The target, a Barstar family protein from Erysipelothrix sp.: MSKFVYVLNGKVMKSKKQTHIYLKERFDFPDYYGHNLDALFDMLTGYNDSTKLNIVLIYTDDLIINQPEYGEQLIITLMEASLANDKIQLKISPQKSKSII

The starting binder, a nanobody numbered sequentially along its chain: QVQLQESGGGLVQTGGSLRLSCKASGRDIGIWIMAWSRQAPGKQREFVASITWEGGTTYYSGSVKGRFTVSRDNAKETVYLQMNDLKPEDSAVYYCAALASPGDDEDSDYDLYWGRGTQVTVSS

Here is the predicted structure of the unmutated complex.
């Protein structure tokens, strides 16, 4: 079974705005993407391909340092999407991990 | 590895209450977030509630907010779901999930672990 791996770099996500610009680019979301966590949840739970999406968030310590409240909310949103869609797998790497599958 | 065991499911009347428990077990596991998900027959799985392990911050889906309460007991490595004012549409298999690291390695990755589920049936 093939799978896609999307590595998300926590160091890059320094504000709400930068976070969603980054996510839109990394996931290649359409122009109607709403640039908020509800929009992210909708995009991920709407994913329905035969190939699973493997989301690997790296440098999560840096994400939390940069955005203590919003970074946690992002991680919750990714977890919620994975809980709602079995096509979405999630791995979180604190700092040093190179969790490239 | 991390293992999750749900308990507390069963048959209950509309308007009734149930309390689900989920115990996380494993050697020196690091729990970040524990959560409840549910799936009714023929329906997509949906998020119910979650709680952060250290801060105890809770999140709820709109369909259960005000009726369900998630809580945890860190010493027992257990998360709870208190379900009040139950409705037939709450009938589902309820799954425990955890975003957790499986060992005492300082830089271990966090993965999402699932329990086997517990059936909740709400009669009219």
């Amino acid at each position: 079974m093939s799978k896609f791996v999307y590595v998300l770099n926590g160091k890059v996500m320094k504000s709400k705005k930068q976070t969603h610009i980054y996510l839109k680019e990394r996931f290649d979301f359409p122009d109607y993407y709403g640039h908020n966590l509800d929009a992210l949840f909708d995009m991920l739970t709407g994913y329905n391909d035969s190939t699973k999406l493997n989301i690997v968030l790296i440098y999560t310590d840096d994400l939390i340092i940069n955005q203590p409240e919003y970074g946690e909310q992002l991680i919750i949103t990714l977890m919620e999407a994975s809980l709602a869609n079995d096509k979405i797998q999630l791995k979180i790497s604190p700092q040093k991990s190179k969790s490239i599958i | 590895q991390v293992q999750l065991q749900e308990s507390g499911g069963g048959l209950v009347q509309t308007g009734g209450s149930l309390r689900l428990s989920c115990k996380a077990s494993g050697r020196d596991i690091g729990i970040w977030i524990m959560a409840w998900s549910r799936q009714a027959p023929g329906k997509q799985r949906e998020f119910v509630a979650s709680i952060t392990w250290e801060g105890g911050t809770t999140y709820y889906s709109g369909s259960v907010k005000g009726r369900f309460t998630v809580s945890r007991d860190n010493a027992k490595e257990t998360v709870y779901l208190q379900m009040n004012d139950l409705k037939p549409e709450d009938s589902a298999v309820y799954y425990c999930a955890a975003l957790a690291s499986p060992g005492d390695d300082e830089d271990s990755d966090y993965d999402l672990y699932w329990g086997r589920g517990t059936q909740v049936t709400v009669s009219s």

The site spans a target helix carrying Glu72, Ile76, Met79 and Leu83, and a strand running from Leu90 to Ser93. The binder meets the helix with its three CDR loops and its framework, while CDR3 also lies along the strand. Every structure and binding outcome here is a computed prediction, with no laboratory measurement behind it.

Each candidate modifies the template, meaning the best design so far. Substituted residues always belong to the binder, and the partners they touch to the target.

What happens with tyrosine in place of Ala35 and leucine in place of Asp111? In CDR1, Ala35 grazes target Met79 and Leu83; in CDR3, Asp111 forms a salt bridge with Lys91.

Prediction: The candidate underperforms badly in silico, and no reliable pose emerges. Tyrosine may crowd the helix, but the two effects cannot be separated.

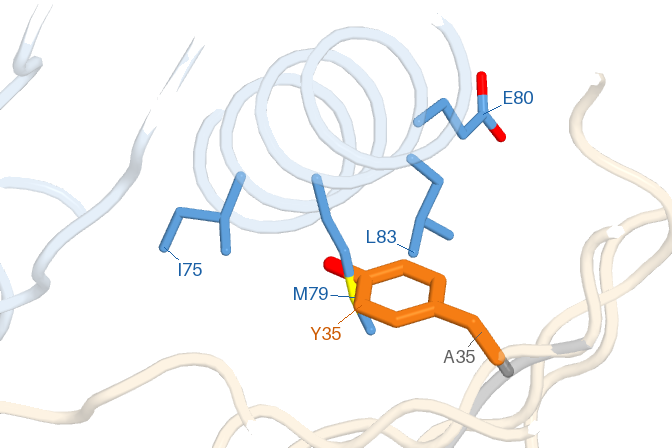
Tyrosine (orange) in place of Ala35 (gray), overlaid on the template's pose, with target Ile75, Met79, Glu80 and Leu83 (blue). Here and below, any dashes link polar atoms that lie close in one sampled model; the description keeps to bonds found in a majority of the models.

How does leucine fare in place of Tyr110, a CDR3 residue that rests against target Ile92 and Pro94 and shares a backbone hydrogen bond with Ile92?

Prediction: Predicted affinity is lower. Leucine keeps both interactions with Ile92 but loses Pro94, suggesting that the ring's reach matters.

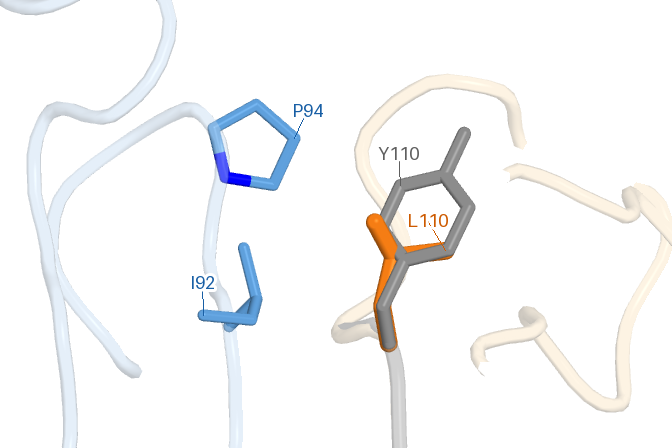
Leucine in place of Tyr110, with target Ile92 and Pro94.

What about methionine in place of Tyr59 and valine in place of Asp107? CDR2's Tyr59 hydrogen-bonds to target Glu72 and leans on Ile76, while CDR3's Asp107 brushes Pro94.

Prediction: This pair underperforms in silico. Methionine retains Ile76 without the hydrogen bond, and valine finds no lasting partner. Binder Thr52 also loses target Glu72, and binder Leu112 loses target Leu83. Either substitution could be responsible.

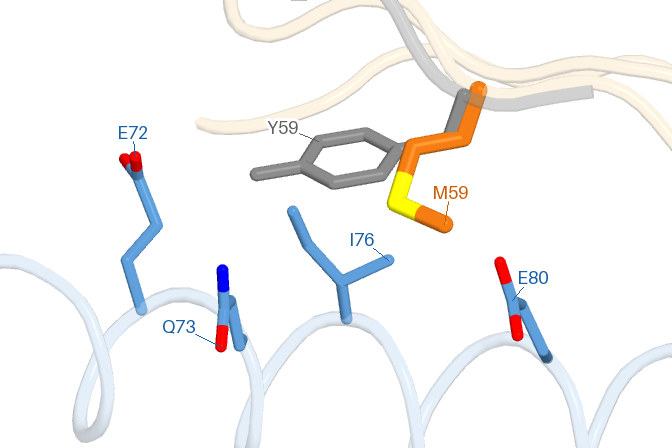
Methionine in place of Tyr59, with target Glu72, Gln73, Ile76 and Glu80.

At the base of CDR3, Ala97 scarcely reaches target Met79 and Leu83. What does asparagine do in its place?

Prediction: Predicted affinity is higher, and this becomes the template. Asn97 settles against Leu83, plausibly filling spare room, although binder Leu99 loses target Met79.

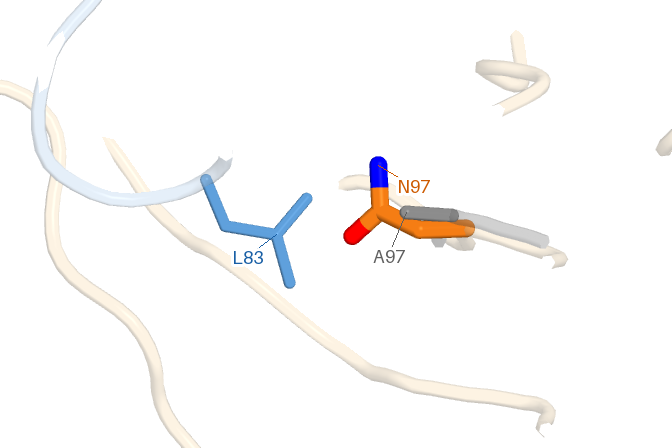
Asparagine in place of Ala97, with target Leu83.

What follows from tyrosine in place of Asp111, the salt-bridge partner of target Lys91?

Prediction: The candidate outperforms the template in silico and replaces it. Tyr111 lies against Lys91, where a ring along the lysine's hydrocarbon stem may be worth more than the charge pair.

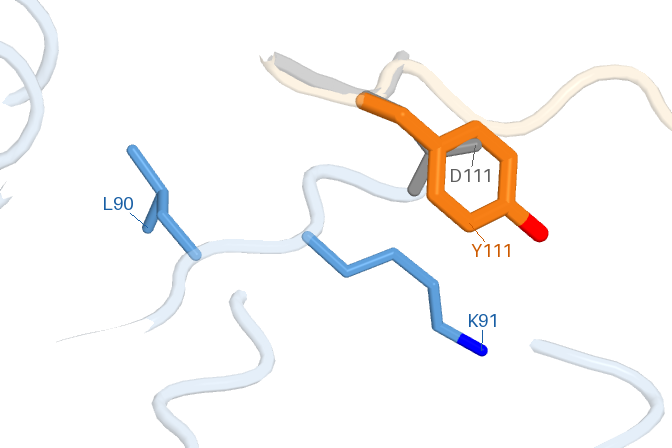
Tyrosine in place of Asp111, with target Leu90 and Lys91.

In CDR1, Ile33 sits against target Ile76 and Met79. How does tryptophan fare in its place?

Prediction: Predicted affinity is far lower. Tryptophan touches the same residues, but neighbouring binder Trp32 loses target Thr60 and Ile92, probably displaced by the added bulk.

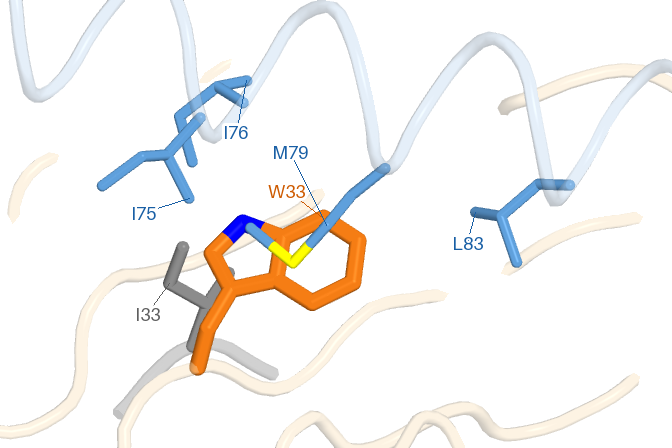
Tryptophan in place of Ile33, with target Ile75, Ile76, Met79 and Leu83.

What if leucine stands in place of Tyr59, which engages target Glu72 and Ile76?

Prediction: It underperforms in silico. Leucine makes no hydrogen bond and only skims Ile76 and Glu80, so it seems too short to cover this patch.

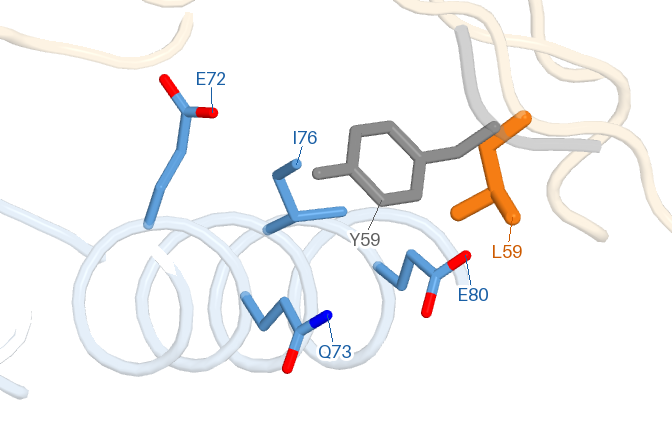
Leucine in place of Tyr59, with target Glu72, Gln73, Ile76 and Glu80.

And proline in place of Leu99, a CDR3 residue resting on target Ile92?

Prediction: Predicted affinity is much lower, with no dependable pose. Proline restricts the backbone and may distort the loop.

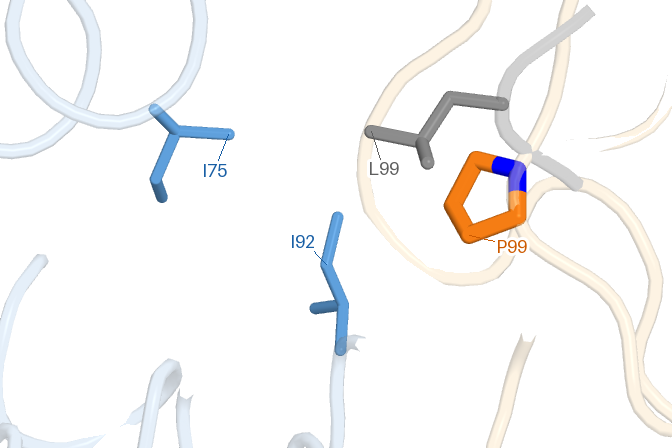
Proline in place of Leu99, with target Ile75 and Ile92.

Ser108, in CDR3, just brushes target Pro94. What does leucine do in its place?

Prediction: Predicted affinity is about the same, and the template stays. The larger side chain still only grazes Pro94.

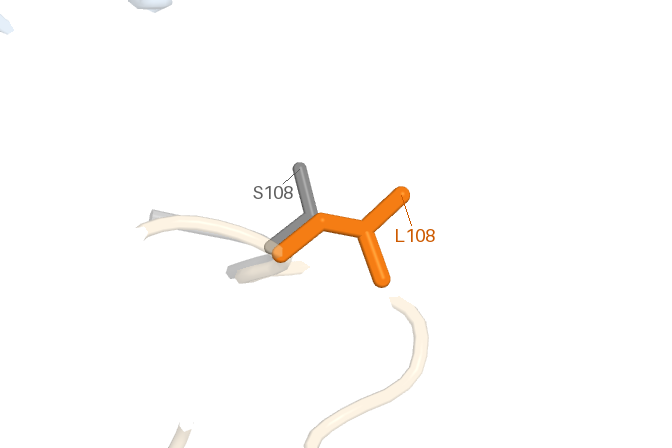
Leucine in place of Ser108, with no target residue near enough to draw.

How about alanine in place of Ser108, at that same light contact with Pro94?

Prediction: The candidate runs level in silico and is not kept. Contact remains marginal, suggesting that this side chain contributes little.

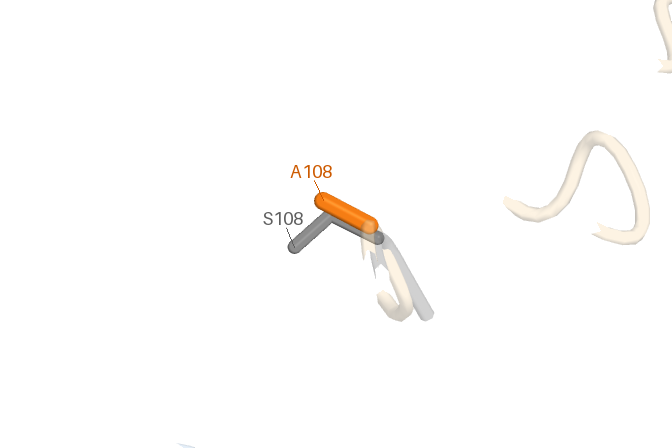
Alanine in place of Ser108, with no target residue close enough to show.

What comes of leucine in place of Asn97, which lies against target Leu83?

Prediction: It underperforms heavily in silico. Leucine keeps that contact and binder Leu99 regains target Met79, but binder Asp109 and Leu112 lose their packing against target Ser93 and Leu83, respectively. The bulkier, nonpolar residue may shift CDR3.

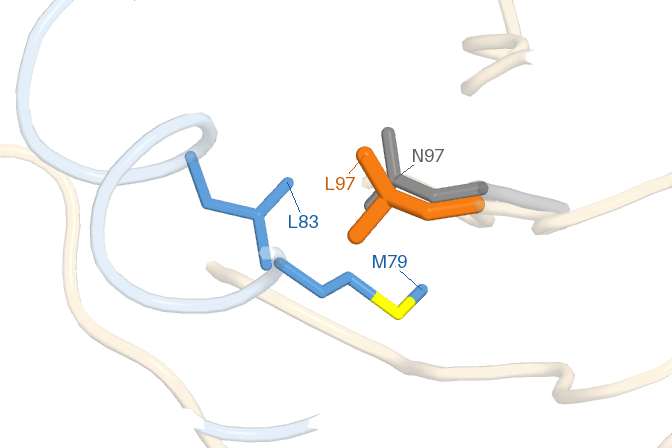
Leucine in place of Asn97, with target Met79 and Leu83.

What of asparagine in place of Ser108 together with isoleucine in place of Leu112? Ser108 skims target Pro94, while Leu112, also in CDR3, contacts Met79 and Leu83.

Prediction: The pair outperforms in silico, and both substitutions enter the template. Asn108 still skims Pro94, whereas Ile112 touches Met79 and Leu90, linking helix and strand. Binder Leu99 recovers target Met79, and binder Asp107 gains a hydrogen bond to the backbone of target Lys98. The loop appears to reseat, though this candidate cannot apportion the credit.

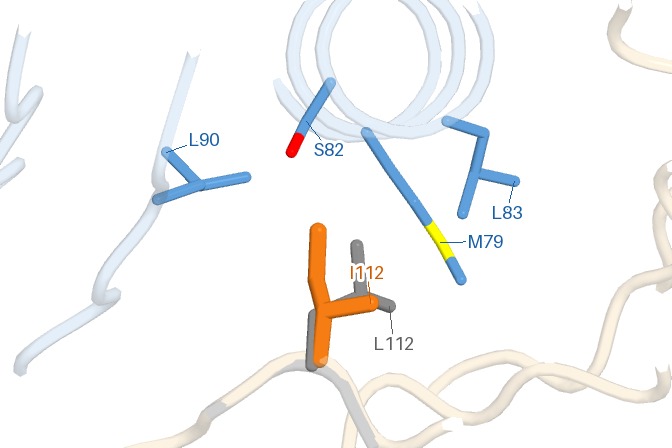
Isoleucine in place of Leu112, with target Met79, Ser82, Leu83 and Leu90.

Leu99 now touches both target Met79 and Ile92. What happens with isoleucine in its place?

Prediction: Predicted affinity is far lower. Both contacts survive, binder Ala35 gains target Met79, and binder Tyr59 bonds to target Glu72. However, binder Trp32 and Arg45 lose the template's hydrogen bonds to target Glu72 and the Ser82 backbone, respectively. Branching nearer the backbone may tilt the binder.

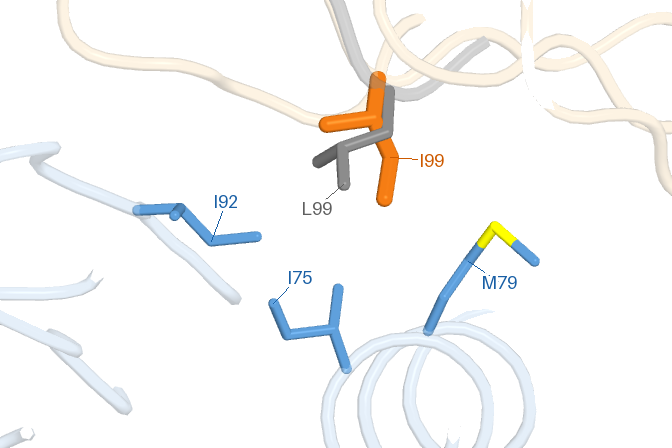
Isoleucine in place of Leu99, with target Ile75, Met79 and Ile92.

How does proline in place of Leu99 fare on this template, where the leucine spans Met79 and Ile92?

Prediction: Again it underperforms severely in silico, leaving no trustworthy pose. The position seems to need leucine's particular shape.

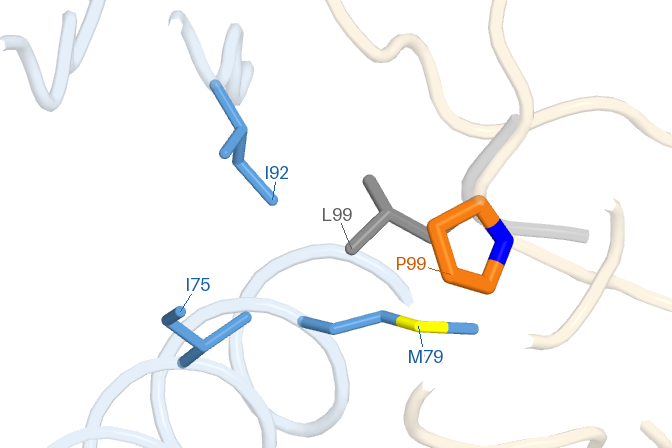
Proline in place of Leu99, with target Ile75, Met79 and Ile92.

What about phenylalanine in place of Ile112, which sits against target Met79 and Leu90?

Prediction: Predicted affinity is much lower. The ring keeps Met79 but trades Leu90 for Leu83, which binder Ser37 and Phe47 now also touch. Binder Trp32 and Arg45 lose their bonds to target Glu72 and Ser82, suggesting that the ring forces a different seating.

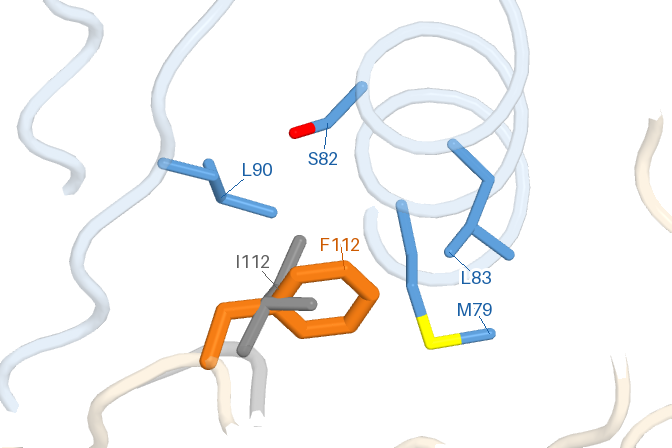
Phenylalanine in place of Ile112, with target Met79, Ser82, Leu83 and Leu90.

What does glycine do in place of Asn108, which hardly meets target Pro94?

Prediction: Little changes in silico, so Asn108 stays. Glycine makes the same faint contact. Since asparagine appears dispensable, Ile112 probably explains their joint gain.

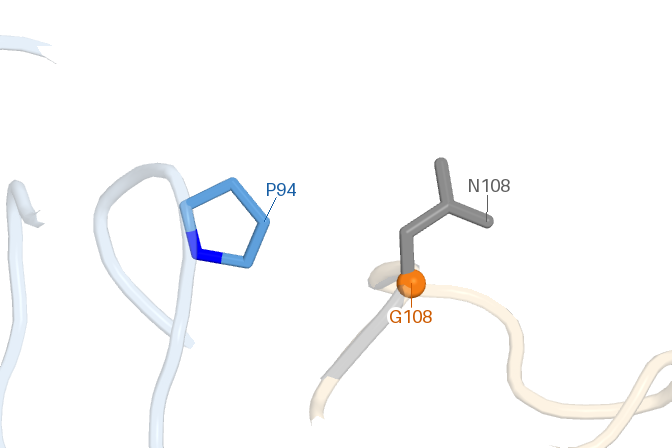
Glycine in place of Asn108, with target Pro94.

In this template, Tyr59 rests on target Ile76 without bonding to Glu72. How does phenylalanine fare in its place?

Prediction: Predicted affinity is essentially unchanged, and tyrosine is retained. Phenylalanine preserves the Ile76 contact, suggesting that here the ring matters more than the hydroxyl.

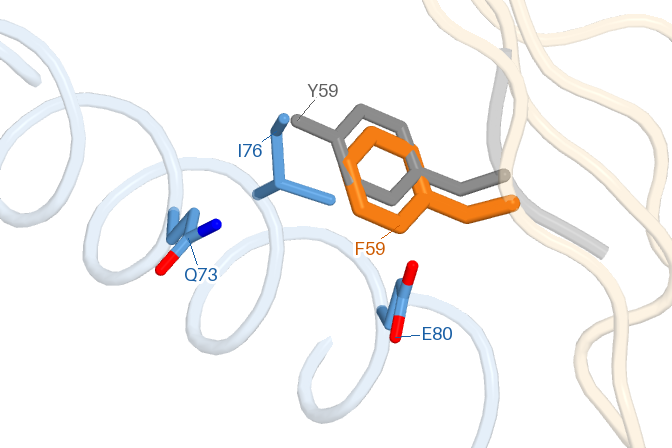
Phenylalanine in place of Tyr59, with target Gln73, Ile76 and Glu80.

The best design carries Asn97, Asn108, Tyr111 and Ile112. It far outperforms the starting binder in silico, and its interface is confidently modelled.

Its sequence: QVQLQESGGGLVQTGGSLRLSCKASGRDIGIWIMAWSRQAPGKQREFVASITWEGGTTYYSGSVKGRFTVSRDNAKETVYLQMNDLKPEDSAVYYCNALASPGDDEDNDYYIYWGRGTQVTVSS

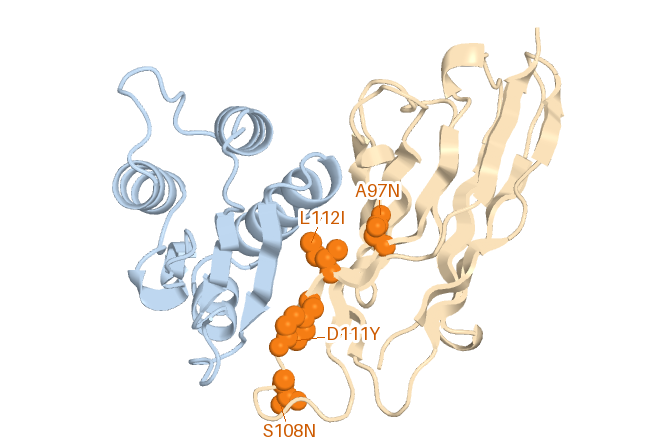
The final complex, with the target pale blue, the binder pale orange and the substituted side chains as orange spheres.

What, then, does this target want? The predictions favor closely fitted hydrophobic side chains around target Met79: binder Ile33, Leu99 and Ile112. Against target Leu83, they favor compact Asn97 over alanine or leucine, alongside binder Trp114. Aromatic rings suit binder position 59 on target Ile76, and positions 110 and 111 along the strand.

Binder Trp32 joins helix to strand, and Phe47 covers target Glu80. Polar anchors come from binder Arg45, which bonds to the helix backbone, and from Asp107 and Asp109, which together engage target Lys91, Ser93, Ser97 and Lys98. Binder position 108 tolerates every residue tried.

The predictions disfavor large rings at binder positions 33 and 112, proline or isoleucine at 99, and leucine at 59 or 110. Keeping a local contact is not enough when a substitution costs contacts elsewhere.